The target is a universal stress protein from a Candidatus Bathyarchaeota archaeon.

Target sequence: MKPLHKGARILIPISNFIDREKVAKALDAVSTPETHSIVLLHVIEAPSLTSPVDASYFKGEVEAAAGKLEGIAEWIRRQGYKVEVKVLVARDVAEGIVEESNRGGYRIILMMKRRIRGGLSKLLHRSVSEKVIRSTKAMVLTFLVEHERKLQK

Starting minibinder sequence: MVKLLKREKDEDGIYIQIFQLEEDEYAIVSFRPADEDEDEDDEDALPFPRFRKEGDRIVLIFAETEEELDQ

Co-folded model of the target and the binder:
Amino acid sequence: MKPLHKGARILIPISNFIDREKVAKALDAVSTPETHSIVLLHVIEAPSLTSPVDASYFKGEVEAAAGKLEGIAEWIRRQGYKVEVKVLVARDVAEGIVEESNRGGYRIILMMKRRIRGGLSKLLHRSVSEKVIRSTKAMVLTFLVEHERKLQK
Amino acid sequence: MVKLLKREKDEDGIYIQIFQLEEDEYAIVSFRPADEDEDEDDEDALPFPRFRKEGDRIVLIFAETEEELDQ
């Protein structure tokens, strides 16, 4: 008999800024603090990256990104979750997500994307999600969030 | 009310499902069911994710068969 939760962790790739409340809502839909621990991941794109030695060149950027992610992690920890922050350097975002997904034993990759004019079909053809879906054993769950939130007076 | 708007299975066996969670909220779920070529290992691959509204929360649950998604 195989365990029902083959990976005990959820991977949440974070691009530049994401609404913290939307992240927490999405996470609440798929997990509880007792069920999974959380890894927040940011991928720094370095298209010219050719070797692991080049990755050390980005040490300052990695530290800065980790600091920003820690703010989001604190917000999620207030919901009761155990949260880890990771920053990777990769040739593109999808490659970094796949690399972490395959080494970390994740059950779910939880992605947040802006809703874009052009409908849902254009989102299905976005290259990042396609590469991730085809290269991971984890379930990929993408929430489409309302981008514009205007103040109403 | 949660609606399944679309379910596709490509030739590689990857399922893509689109759900409407609220009037302006959507989720796309992509998953790879257990490969039949893994020879009766009968991995405990969860069969089919769907969303269900429980009070004010929307939660992810798993059906054991594709038919159970429509119940």

All structures and effects on binding described here are computed, not measured.

What happens when the binder receives Asp12Glu and Arg57Phe? The pair is predicted to be neutral, and the starting design remains the running best. In its loop, Glu12 keeps the aspartate's salt bridge to target Arg134. Phe57, on strand 5, gives up the arginine's salt bridge and hydrogen bond to target Asp28, so these appear dispensable here.

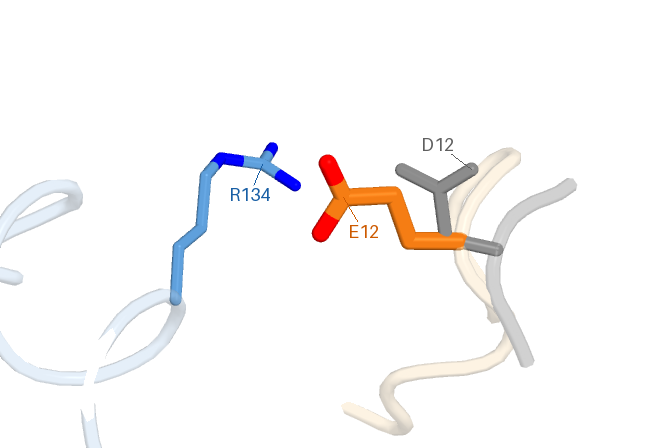
Asp12Glu beside target Arg134, with the old side chain gray, the new one orange and target residues blue. Here and below, any dashes link polar atoms that lie close in one sampled model; the description keeps to bonds found in a majority of the models.

How does the binder respond to Leu21Ala with Arg32Lys? Predicted affinity is far lower. Leu21, on strand 2, rests against target Phe143, which alanine no longer reaches. The loop residue Arg32 hydrogen-bonds to the backbone of target Arg134, and lysine keeps the charge but loses that bond. Either loss could be responsible.

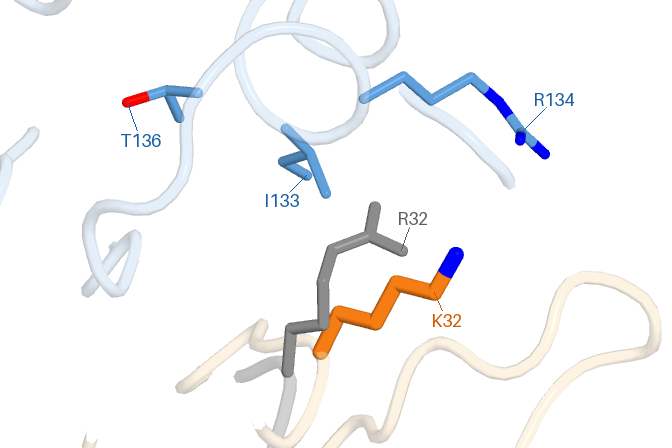
Arg32Lys near target Ile133, Arg134 and Thr136.

What about Phe51Trp together with Ile58Phe? This variant is a poorer predicted binder. On strand 4, Trp51 keeps the contacts with target Leu141 and Phe143 and adds target Ala29, which position 58 only grazes before and after. However, binder Leu46 leaves target Arg107, and binder Arg57 loses its salt bridge. The added bulk may shift the fit.

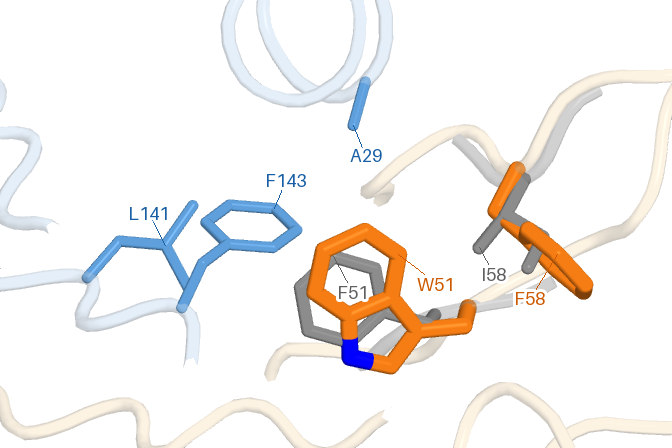
Phe51Trp and Ile58Phe with target Ala29, Leu141 and Phe143.

Do Asp44Phe and Ile58Pro make a difference? Predicted affinity is essentially unchanged. Neither residue at loop position 44 holds a lasting contact, and Pro58, on strand 5, skims target Ala29 as isoleucine does. Binder Leu46 again leaves target Arg107, so that loss alone is unlikely to explain the previous variant.

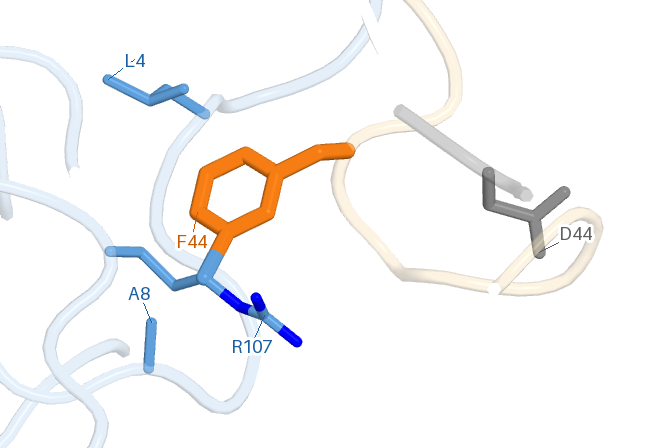
Asp44Phe near target Leu4, Ala8 and Arg107, with the old binder overlaid on the new pose.

Where do Asp10Ala and Ile16Val lead? Together they are predicted to be neutral. Ala10, on strand 1, cannot make the aspartate's salt bridge to target Arg134, while Val16, on strand 2, sits more firmly against target Leu124 than isoleucine does. The changes may offset each other, or both may matter little.

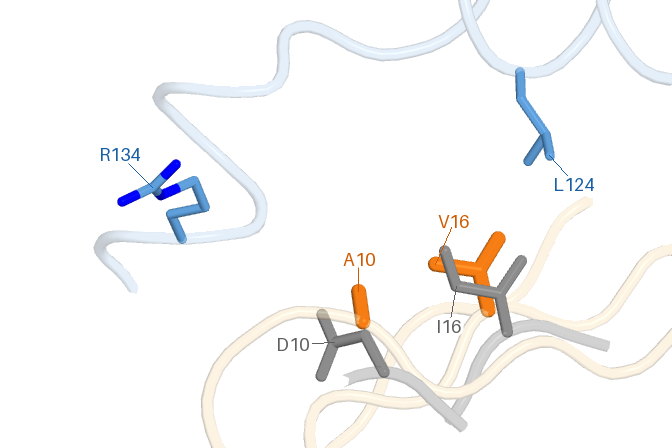
Ile16Val and Asp10Ala with target Leu124 and Arg134.

What follows from Val29Ala with Asp44Glu? They are predicted to stabilize the complex, and this variant becomes the running best. Binder Val29, on strand 3, lies against target Met139 and Leu141, whereas alanine only brushes them and Val140. The longer Glu44 just reaches target His5. The contacts do not explain the gain, though a smaller residue at 29 might let the chains settle together more easily.

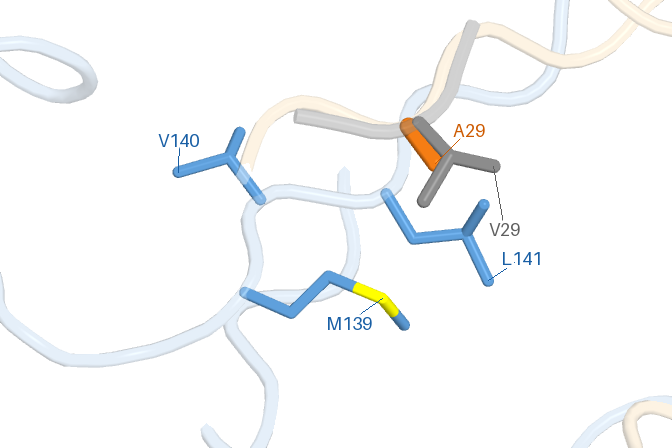
Val29Ala facing target Met139, Val140 and Leu141.

How do Glu44Leu and Glu68Gln fare on this new background? Predicted affinity stays about level. Position 44 trades a faint contact with target His5 for one with Arg107, and position 68, in the binder's helix, loosens its hold on target Met1. Neither negative charge seems essential at this stage.

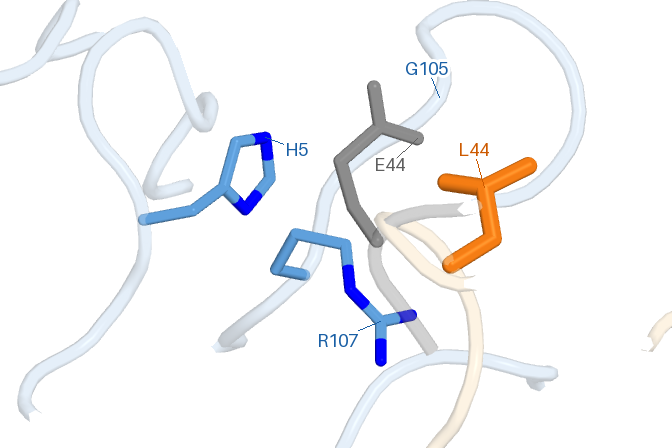
Glu44Leu near target His5, Gly105 and Arg107.

What is the effect of Ile28Thr and Val59Ile? They are predicted to be deleterious. On strand 3, Thr28 preserves the backbone hydrogen bond to target Thr142 but loses the isoleucine's packing against target Leu124 and Leu144. Ile59, on strand 5, adds only a glancing contact with target Met1, and binder Phe51, Leu60 and Phe62 each lose an interaction. A small polar residue probably suits this leucine patch poorly, although the substitutions are not tested separately.

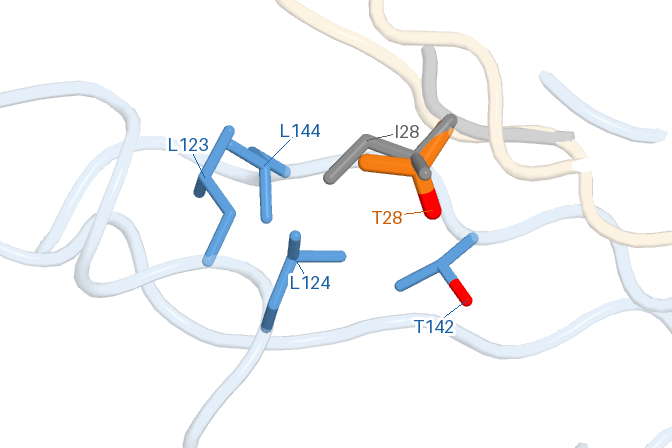
Ile28Thr among target Leu123, Leu124, Thr142 and Leu144.

Does anything change with Ala45Glu and Ile58Leu? The variant is a comparable predicted binder and is set aside. Where Ala45 hardly meets target Arg107, the loop's new glutamate forms a salt bridge with it and a hydrogen bond to target His5. Leu58 also settles against target Ala29. Added contacts need not pay, perhaps because polar groups must shed water to make them.

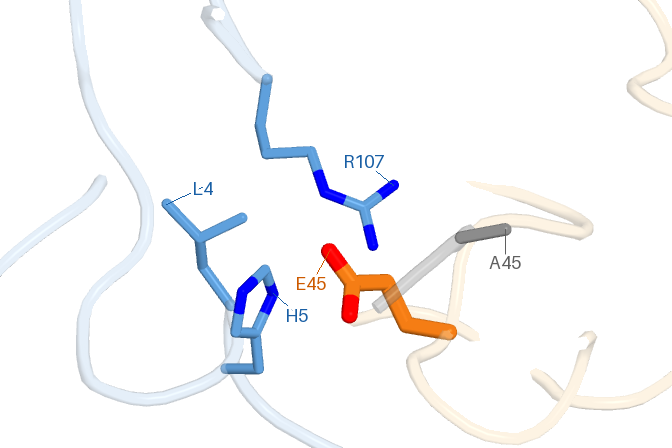
Ala45Glu near target Leu4, His5 and Arg107, with the old binder overlaid on the new pose.

What comes of Gln17Met and Ser30Asn? Predicted affinity is higher, and both are carried forward. Position 17, on strand 2, has no stable target contact either way. On strand 3, Asn30 does what serine does, lying against target Ile133 and pairing its backbone with target Val140. Apart from binder Asp24 now resting on target Glu146, the contacts offer no clue to the gain.

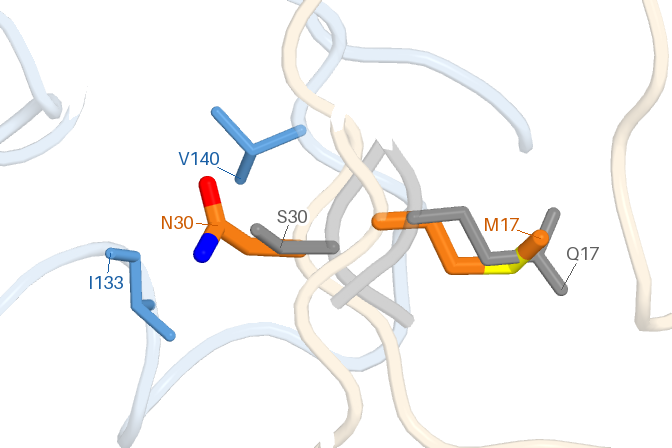
Ser30Asn and Gln17Met, with target Ile133 and Val140.

How does the complex take Pro47Gly with Ala63Val? The pair is predicted to be beneficial and joins the running best. On strand 5, Val63 packs against target Met1, which alanine scarcely reaches. Loop position 47 stays clear of the target, but binder Asp42 and Glu44 now form salt bridges with target Arg107, and Glu44 gains a backbone hydrogen bond to target His5. Glycine may free the loop to approach, while valine adds hydrophobic contact; their shares are unknown.

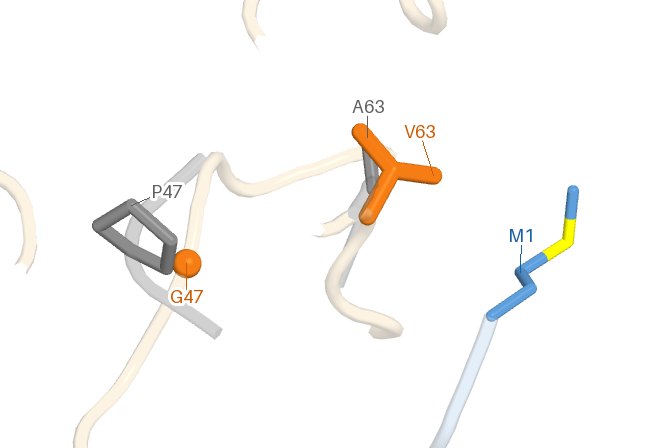
Ala63Val and Pro47Gly, with target Met1.

Do Glu40Ala and Lys53Gln matter? They are predicted to be neutral. Neither loop position 40 nor position 53 on strand 4 engages the target, before or after. Binder Phe62 slips off target Pro3 at no evident cost.

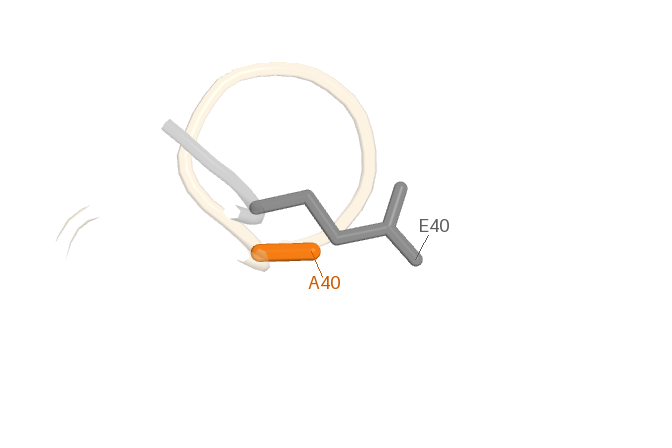
Glu40Ala, with no target residue close enough to draw.

What do Ile18Lys and Glu44His do? Predicted affinity hardly moves. Lys18, on strand 2, abandons the isoleucine's contacts with target Leu120 and Leu124. His44 packs against target Arg107 and makes a backbone hydrogen bond to it, but the bonds to target His5 and the salt bridges from binder positions 42 and 44 vanish. The contacts do not reveal why so much loss is tolerated.

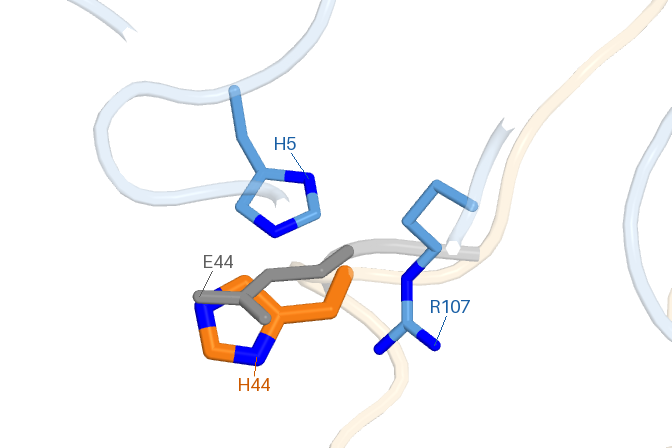
Glu44His with target His5 and Arg107.

What results from Glu25Arg and Glu44Asp? The predicted effect is neutral. Binder Glu25, on strand 3, forms a salt bridge with target Lys25. Arginine brings a like charge there, but hydrogen-bonds to that lysine's backbone and leans on target Phe143, while binder Glu22 takes over the salt bridge, which may compensate. Asp44 still engages target His5 and Arg107.

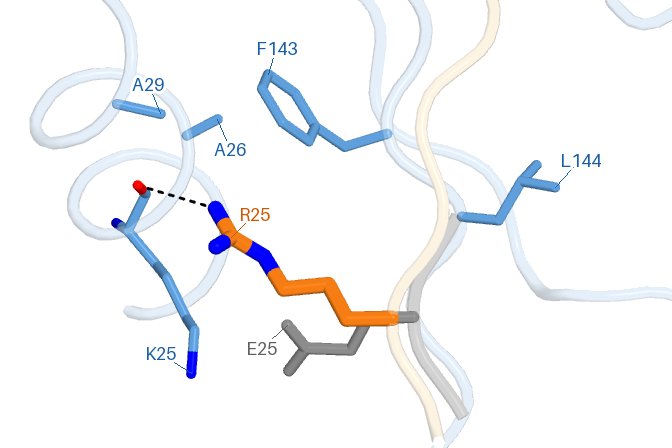
Glu25Arg near target Lys25, Ala26, Ala29, Phe143 and Leu144.

And Ala29Asp with Glu44Thr? These are predicted to destabilize the complex. Binder Ala29 by now packs on target Met139, and aspartate puts a charge against both that residue and target Leu141. Thr44 loses the bonds to target His5 and Arg107, and binder Asp42 loses its salt bridge too. Since the His44 variant tolerates similar losses, a charge on a hydrophobic surface is the likelier cause.

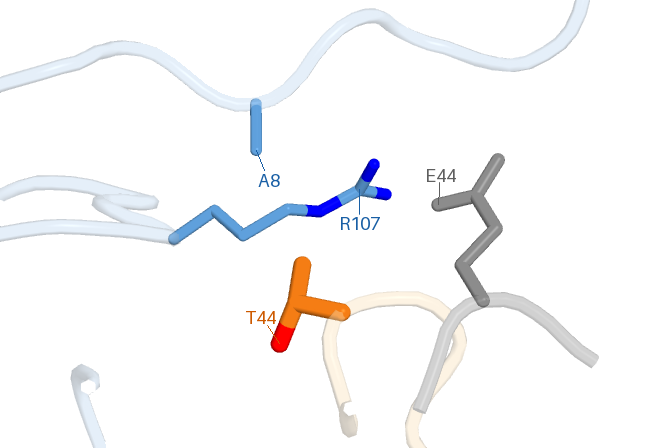
Glu44Thr near target Ala8 and Arg107, with the old binder overlaid on the new pose.

How do Glu25Lys and Glu43Asp compare with the running best? Predicted affinity is much the same. The binder's new lysine forfeits the salt bridge to target Lys25 and only grazes target Leu144 and Val145. In the loop, Asp43 drops a faint contact with target Lys2. Once again, binder position 25 accepts a reversed charge.

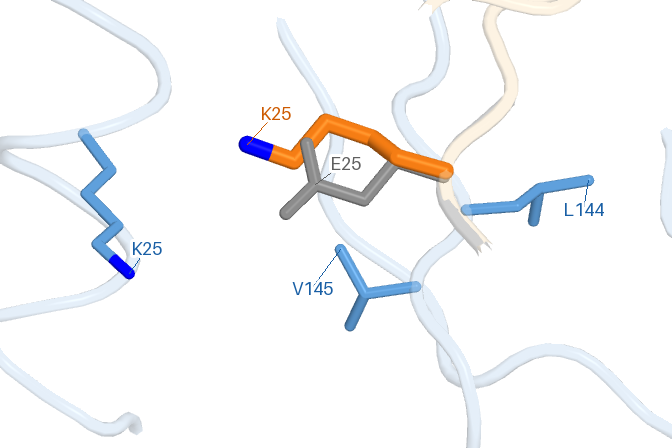
Binder Glu25Lys with target Lys25, Leu144 and Val145.

What if Ala29Val and Asn30Ser restore the starting residues on strand 3? The result is a poorer predicted binder. Position 29 still meets target Met139, and position 30 still meets target Ile133 and Val140. Farther away, binder Tyr26 leaves target Leu123, and binder Asp42 and Glu44 each lose a bond. This supports keeping Ala29 and Asn30 together, perhaps for how they seat the strand, without showing which matters more.

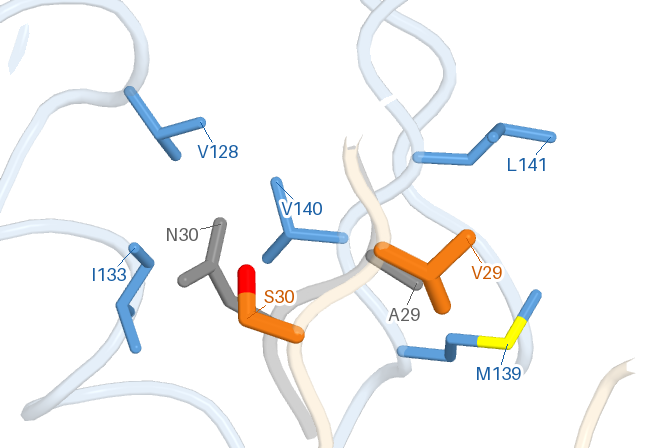
Asn30Ser and Ala29Val with target Val128, Ile133, Met139, Val140 and Leu141.

The best design overall carries Gln17Met, Val29Ala, Ser30Asn, Asp44Glu, Pro47Gly and Ala63Val. It is a far better predicted binder than the starting design, and its interface is modelled with confidence.

Final sequence: MVKLLKREKDEDGIYIMIFQLEEDEYAIANFRPADEDEDEDDEEALGFPRFRKEGDRIVLIFVETEEELDQ

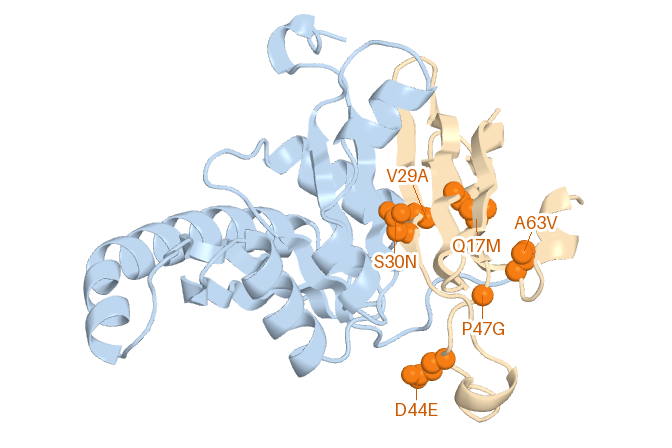
The final complex, with the target pale blue, the binder pale orange and the side chains that differ from the start as orange spheres.

So what does this target want from a binder? The predictions favor a strand that pairs with its own, with binder Tyr26, Ile28 and Asn30 making backbone hydrogen bonds to target Leu144, Thr142 and Val140. Around this pairing they favor hydrophobic side chains: binder Leu21 and Phe51 against target Phe143, Ile28 against target Leu144, and Phe31, Pro49 and Phe62 against target Met139. Small, uncharged Ala29 does best alongside Asn30, and Val63 against target Met1 does well in company with a flexible Gly47.

Salt bridges to target Lys25, Asp28, Arg107 and Arg134 look individually negotiable, and binder positions 25 and 44 accept varied side chains. Judging from paired substitutions, the predictions argue against a charge at binder position 29, a small polar residue at 28, enlarging 51 and 58 together, and above all replacing Leu21 and Arg32 at once.